# A nanobody against a bacterial pyrophosphokinase

The starting design is a 124-residue nanobody that sits against loops of its target, 2-amino-4-hydroxy-6-hydroxymethyldihydropteridine pyrophosphokinase, a bacterial enzyme of folate synthesis. Every structure and every shift in binding described here is computed, not measured.

Target sequence: MRTVSVNIGTNLGDREANLRRAVDEIARSVGSTPRVSSIYESEAWGYQSDNPFFNIAVEFESDLPVGRLLDIFQRIEREAGSSSHRNADGSYADRQLDIDIVYAGDEVVDTATVVLPHPRMDKREFVLAPLCELSPGWRHPVSLLTAAEMLARLRATDKTDRK

Starting nanobody: QVQLQESGGGLVQAGGSLRLSCAASEHTYIIVSMGWFRQAPGKEREFVAAILWSNGITYYADSVKGRFTISRDNAKRTQYLQMSSLKPEDTAVYYCAALVRPRGGSSGDNDRYWGQGTQVTVSS

Predicted structure:
Amino acid sequence: MRTVSVNIGTNLGDREANLRRAVDEIARSVGSTPRVSSIYESEAWGYQSDNPFFNIAVEFESDLPVGRLLDIFQRIEREAGSSSHRNADGSYADRQLDIDIVYAGDEVVDTATVVLPHPRMDKREFVLAPLCELSPGWRHPVSLLTAAEMLARLRATDKTDRK
Amino acid sequence: QVQLQESGGGLVQAGGSLRLSCAASEHTYIIVSMGWFRQAPGKEREFVAAILWSNGITYYADSVKGRFTISRDNAKRTQYLQMSSLKPEDTAVYYCAALVRPRGGSSGDNDRYWGQGTQVTVSS
């Protein structure tokens, strides 16, 4: 039994309803009541959309193997109507629902289908901010930084790198 | 309480080699990972290398790839950092780090421990 943390994003349709349905489906599928962050809003960039993203962190206790969790989340995405992450021209598409596993306890996984902890989490404020609301003290098993430390570093780097 | 006992620092000429070691005490704790960080005067502590304890997979900062090798001895609960082709820029206090948890604990009980540090000085 360990804590699993996921990030759920949506920028298409009724975004709050999408998030509520996803949380309910996760709770049913994993058999426990998850903790859920506030909604974090960000601009959609890198593709042709005026719809801002909503992102949340969702955390729950589970013994399920990571591969099993991935299968569950992909089913939830499909049933919500998500089928592609990119338009035909290579730009990102609006997303009905996007569920990414951020960490599972202190597991480090690097397979063709999943990399944990999420390999780009330290560069993504829309991942770190909601994560820090729930688990600011979670410590990355390789870098040994907490979620809070990663977020502080990201914000300091963004300020410097804007030049 | 886990104690980390570092050894192997010292003064070396550029191009030389050193081997650091660090043993983790307290066998009632499971080692999740171990690693090395370093801090030069006036700079922030930076990641150097890490090794996952269960499977031996290693990670390195870009500045040391190809020159430093981290390894472990499970039975001795000891990690090693072989440093080769040392440069003056490698001069720093090197800290052993470990992520551990008590036996029977979960990942939520993971805690980070630091060693006292060992000085590595590379003269030109």

Numbering runs sequentially along each chain rather than following an antibody scheme.

On one side of the site, the binder's V32, R101, S107 and N110 gather around the target's acidic D106, and the binder's L52 rests on nearby target V108. On the other, the binder's S33, F37, Y59, L99 and R112 meet the target loop running from R139 to L144. Each mutant is made from the best design so far, the incumbent, and compared with it.

## 1. S33W

The binder's S33, in CDR1, hydrogen-bonds to the backbone of target P141. What happens when it becomes tryptophan?

Result: The mutant is predicted to bind far worse and is dropped. It has no reliable placement on the target. Tryptophan lacks serine's hydroxyl and is probably too bulky to sit so close to the target's backbone.

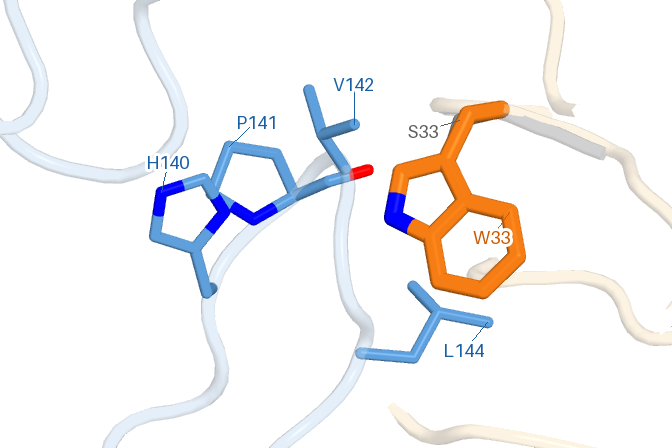
S33W overlaid on the incumbent's pose near target H140, P141, V142 and L144, with the old side chain gray, the new one orange and target residues blue. These views use one predicted model apiece and draw its polar contacts as dashes; only those that persist from model to model count as bonds in the text.

## 2. G105A

The binder's G105, in CDR3, makes no lasting contact with the target. How does alanine fare there?

Result: This mutant ranks higher and becomes the incumbent. A105 makes no lasting contact either, so the contacts do not explain the gain. Alanine allows fewer backbone shapes than glycine and may steady the loop.

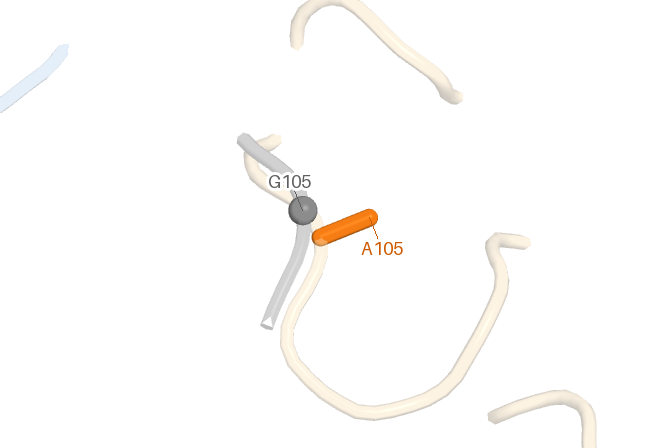
G105A in close-up, with no target residue near enough to be drawn.

## 3. R101K

In CDR3, the binder's R101 forms a salt bridge with target D106. What does a switch to lysine do?

Result: The change is expected to reduce affinity sharply, so arginine stays. K101 still forms the salt bridge, but the binder's S107 and N110 both lose touch with D106. Arginine's flat guanidinium group offers more hydrogen bonds than lysine's amine and may help organize these neighbors.

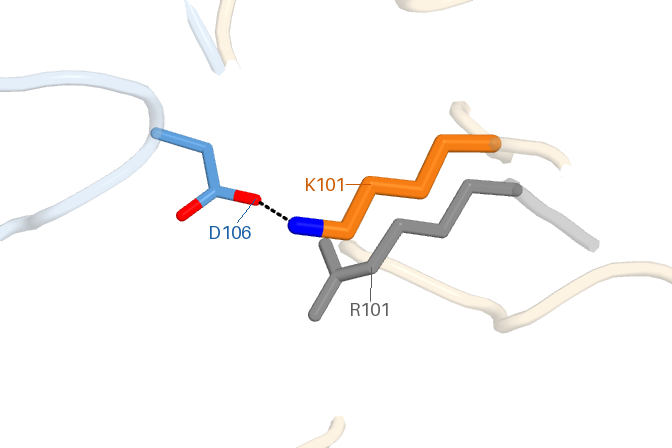
R101K beside target D106.

## 4. S33L

The binder's S33 still holds its hydrogen bond to the backbone of target P141. How does leucine compare?

Result: S33L is expected to be a much weaker binder and is set aside. The model finds no convincing way to dock it. Like tryptophan, leucine adds bulk and removes the hydroxyl, and either could be the cause.

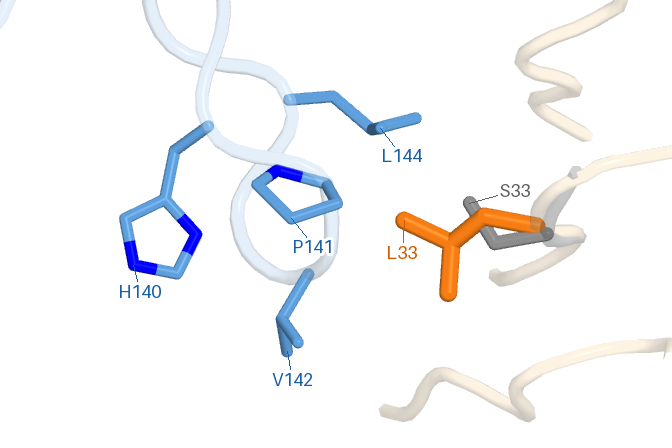
S33L overlaid on the incumbent's pose near target H140, P141, V142 and L144.

## 5. R112Y

The binder's R112, in CDR3, lies against target R139 and L144, despite sharing R139's positive charge. It hydrogen-bonds to the L144 backbone and, in the incumbent, forms a salt bridge with target E149. What follows from tyrosine here?

Result: The mutant ranks far lower and is discarded. Its position on the target is uncertain. Tyrosine removes the like-charge pairing, but losing arginine's reach and polar contacts probably costs more.

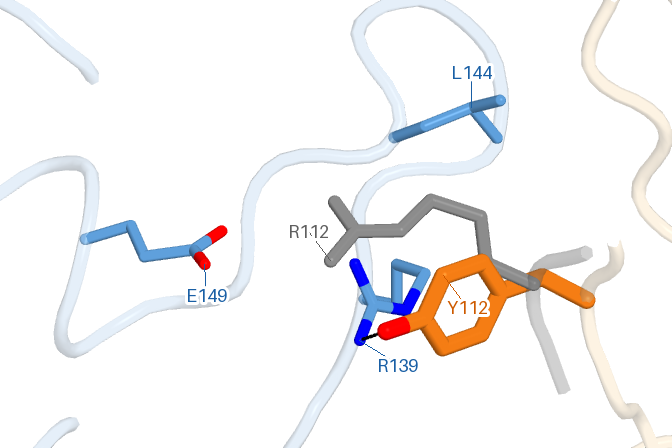
R112Y with target R139, L144 and E149.

## 6. N110R

The binder's N110, in CDR3, hydrogen-bonds to target D106. What is the effect of arginine?

Result: The change is predicted to diminish binding greatly and is not kept. No trustworthy pose emerges. A positive charge might seem to suit an aspartate, but D106 already pairs with the binder's R101, and another long side chain may not fit.

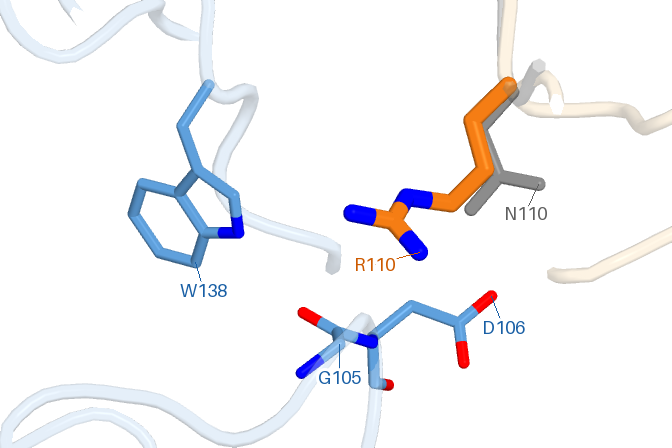
N110R overlaid on the incumbent's pose near target G105, D106 and W138.

## 7. A97K

At the base of CDR3, the binder's A97 only grazes target L144. What does lysine do in its place?

Result: A97K is predicted to bind much worse, and alanine remains. The mutant cannot be placed with confidence. A long, charged side chain is probably hard to accommodate beside a hydrophobic leucine.

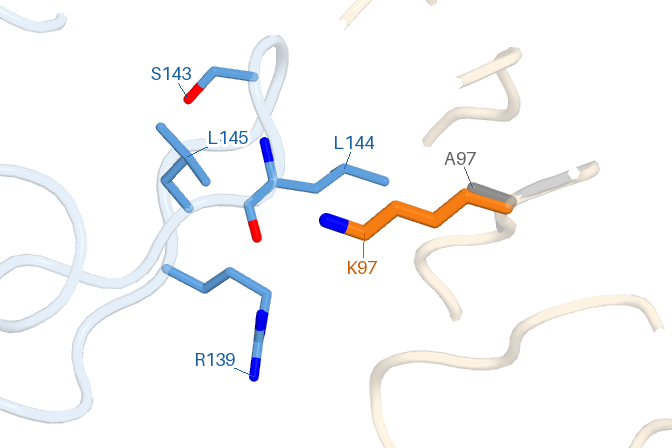
A97K overlaid on the incumbent's pose near target R139, S143, L144 and L145.

## 8. Y59F

The binder's Y59, in CDR2, rests against target V142. How does phenylalanine perform?

Result: The change is expected to enhance affinity, and it joins G105A in the new incumbent. F59 keeps the contact with V142. Valine offers no side-chain partner for a hydroxyl, so a purely hydrophobic ring may suit this spot better.

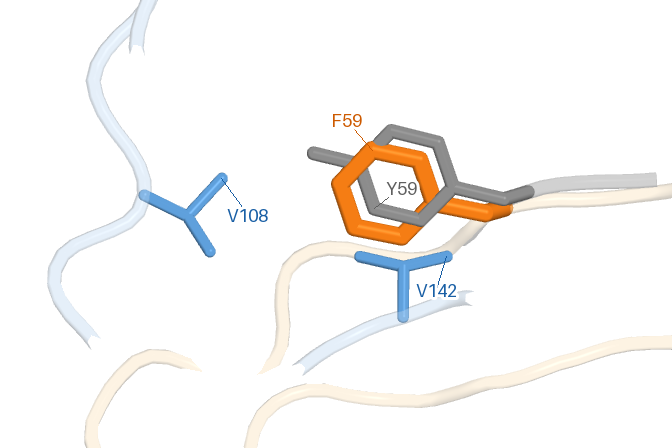
Y59F with target V108 and V142.

## 9. N110L

The amide of the binder's N110 supplies a hydrogen bond to target D106. What comes of substituting leucine?

Result: This mutant ranks much lower and is rejected. It settles into no dependable pose. Leucine is close to asparagine in size, but its side chain cannot hydrogen-bond and is likely a poor neighbor for a carboxylate.

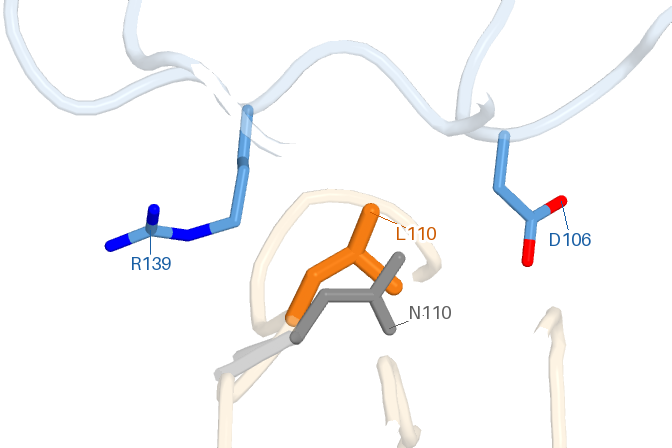
N110L with target D106 and R139.

## 10. N110S

Consider again the binder's N110 and its hydrogen bond to target D106. How does serine do?

Result: A far weaker binder is expected, so the incumbent stands. S110 still hydrogen-bonds to D106, which leaves the loss unexplained by the contacts. Together with the arginine and leucine mutants, this suggests that asparagine's particular length and shape matter as well as its polarity.

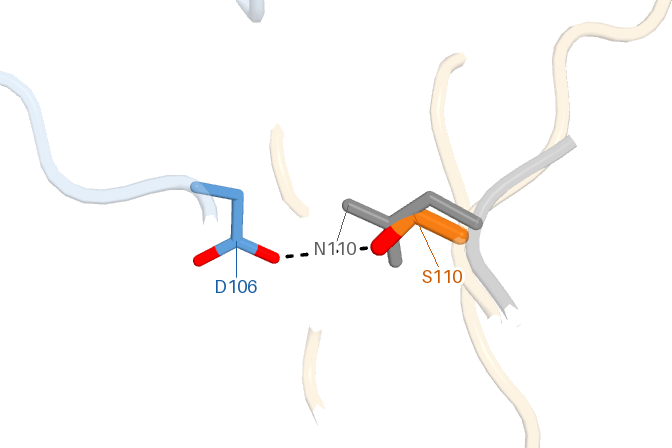
N110S beside target D106.

## 11. L99F

The binder's L99, in CDR3, nestles against target R139, P141 and L144. What happens with phenylalanine?

Result: L99F is expected to reduce affinity severely and is dropped. The modelled complex is unreliable. Both residues are hydrophobic, so the likely problem is shape: a larger, rigid ring may not fit the space that leucine fills.

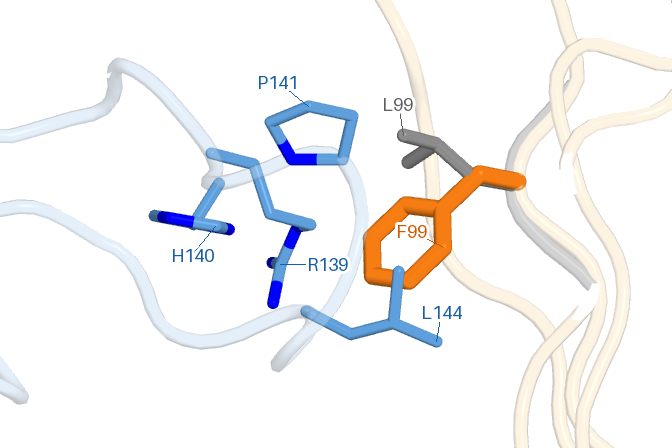
L99F overlaid on the incumbent's pose near target R139, H140, P141 and L144.

## 12. R112Q

The binder's R112 touches target R139 and L144, bonds to the L144 backbone and pairs with target E149. How does glutamine compare?

Result: The mutant is predicted to bind far worse, and arginine is retained. Q112 lies against R139 and hydrogen-bonds to it, but the L144 contacts and the E149 salt bridge are gone. As with tyrosine, removing the like charge does not seem to repay what is lost.

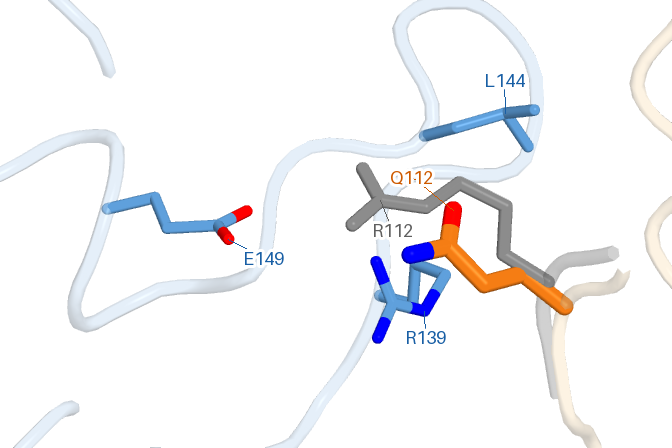
R112Q with target R139, L144 and E149.

## 13. N110Y

The binder's N110 remains hydrogen-bonded to target D106. What does tyrosine bring to this position?

Result: It is predicted to diminish binding heavily and is not carried forward. The mutant's docking is left unresolved. Tyrosine can donate a hydrogen bond, but from the end of a long ring, which again suggests that asparagine's geometry matters.

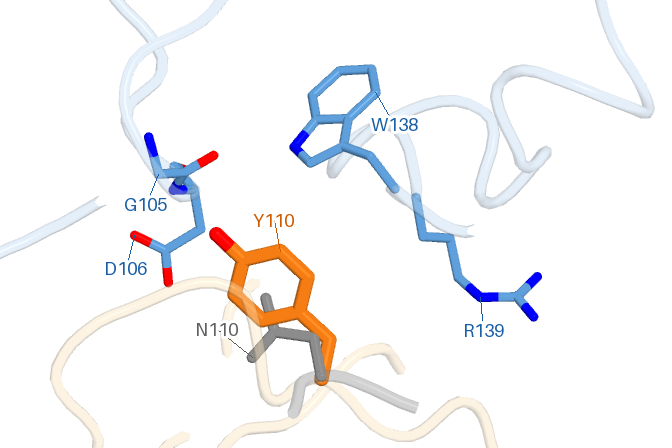
N110Y with target G105, D106, W138 and R139.

## 14. L52I

In CDR2, the binder's L52 leans on target V108. What is the effect of its isomer, isoleucine?

Result: The change is predicted to boost binding and enters the incumbent alongside G105A and Y59F. I52 keeps the V108 contact. In addition, the binder's N55 now hydrogen-bonds to the V108 backbone, and its F59 reaches V108 too. Branching nearer the backbone may let CDR2 settle more closely around this valine.

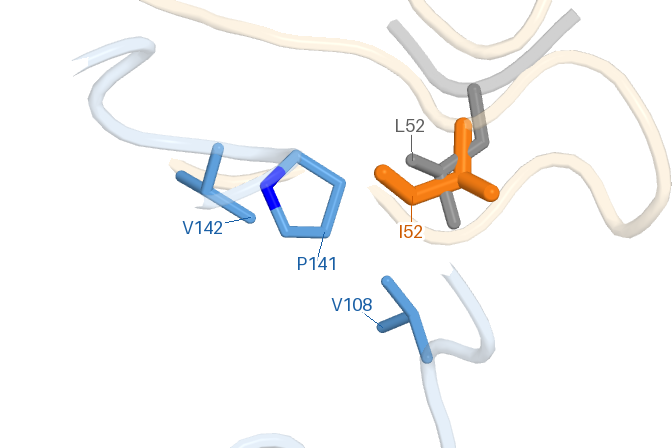
L52I with target V108, P141 and V142.

## 15. I52F

The binder's I52 now sits against target V108. How does phenylalanine fare there?

Result: I52F ranks far lower, so isoleucine stays. No credible pose is found. The ring probably takes up more room than leucine or isoleucine and disturbs the fit around V108.

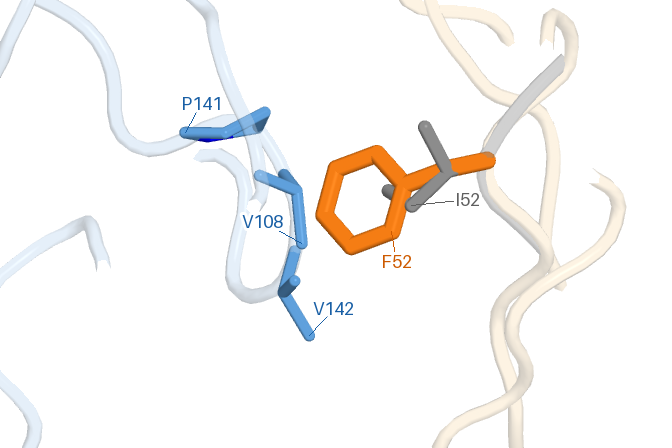
I52F overlaid on the incumbent's pose near target V108, P141 and V142.

## 16. R101F

The binder's R101 pairs its charge with target D106. What follows if it becomes phenylalanine?

Result: The mutant is expected to be a much weaker binder and is discarded. The model cannot seat it reliably. Phenylalanine offers neither a charge nor side-chain hydrogen bonds, so it presumably cannot fill arginine's role at D106.

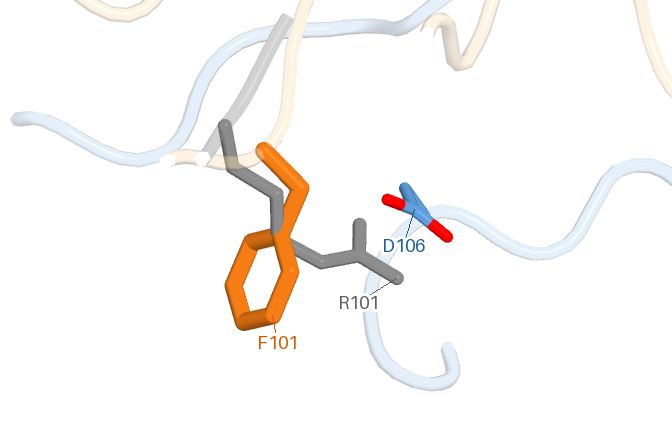
R101F overlaid on the incumbent's pose near target D106.

## 17. I52W

The binder's I52 contacts target V108, as do its neighbors N55 and F59. What does tryptophan do at position 52?

Result: The change is expected to reduce affinity greatly and is rejected. The binder's placement becomes uncertain. Both aromatic substitutions fare badly here, which points to a space sized for a compact aliphatic side chain.

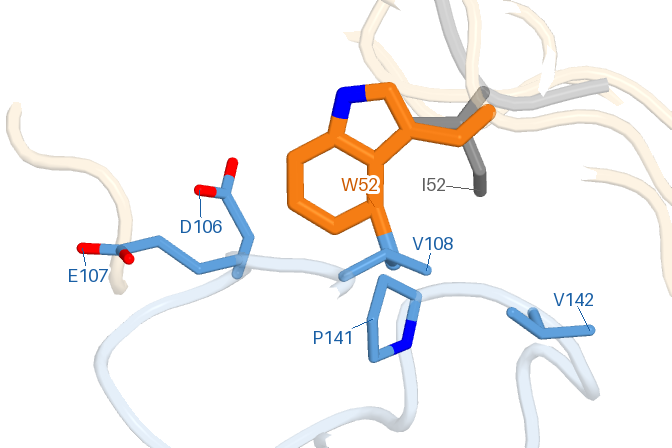
I52W with target D106, E107, V108, P141 and V142.

## 18. R101L

The binder's R101 bridges to target D106, which binder S107 and N110 also touch. How does leucine perform?

Result: R101L is predicted to bind far worse, leaving the incumbent unchanged. L101 makes no lasting target contact, and S107 and N110 lose D106, just as they do with lysine. This supports the inference that arginine holds the group together.

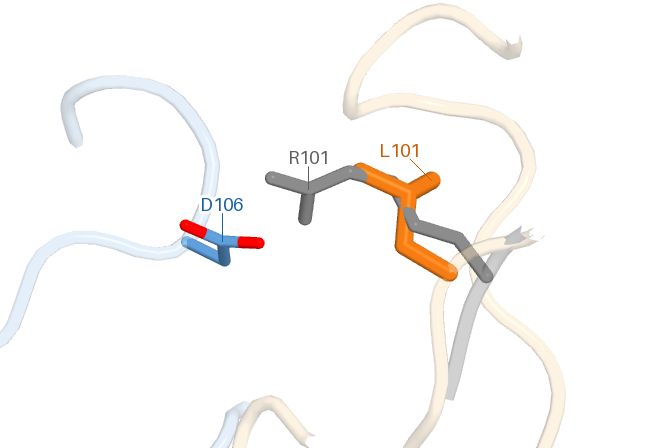
R101L beside target D106.

## The resulting design

The best design carries L52I, Y59F and G105A. It ranks far higher than the start, and its interface is predicted with confidence.

Final nanobody: QVQLQESGGGLVQAGGSLRLSCAASEHTYIIVSMGWFRQAPGKEREFVAAIIWSNGITFYADSVKGRFTISRDNAKRTQYLQMSSLKPEDTAVYYCAALVRPRGASSGDNDRYWGQGTQVTVSS

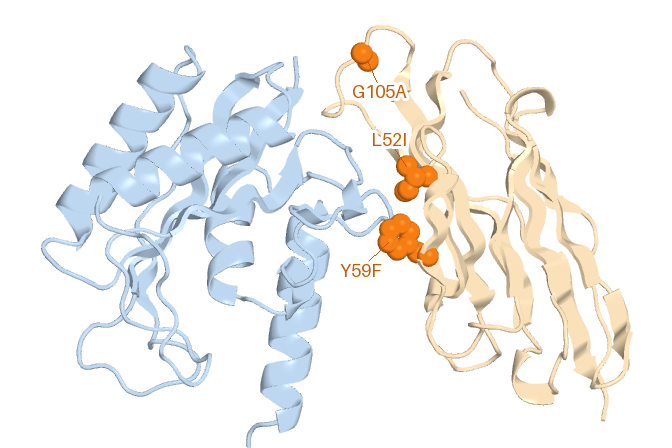
The whole final complex, with the target pale blue, the binder pale orange and the side chains that differ from the start as orange spheres.

## What this target wants from a binder

At target D106, the predictions favor arginine at binder position 101 and asparagine at 110, with V32 and S107 packed alongside. Keeping the type of contact is not enough: K101 preserves the salt bridge and S110 the hydrogen bond, yet both rank far lower.

At target V108 and V142, they favor closely fitted hydrophobic side chains: isoleucine at binder position 52 and phenylalanine at 59. In the final model, the binder's N55 bonds to the V108 backbone and its framework F47 touches V142.

Along the target loop from R139 to L144, they favor the binder's small S33 at the P141 backbone, L99 for packing and R112 for its contacts with L144, which the binder's F37 also touches. R112 is preferred despite the like charge of target R139, although its salt bridge to target E149 is absent from the final model. Away from direct contact, alanine is favored over glycine at binder position 105.

The predictions argue against bulky side chains at binder position 33, lysine at 97, aromatic rings at 52 and 99, and every replacement tried at 101, 110 and 112. The predicted gains all come from small changes that leave the existing polar contacts in place.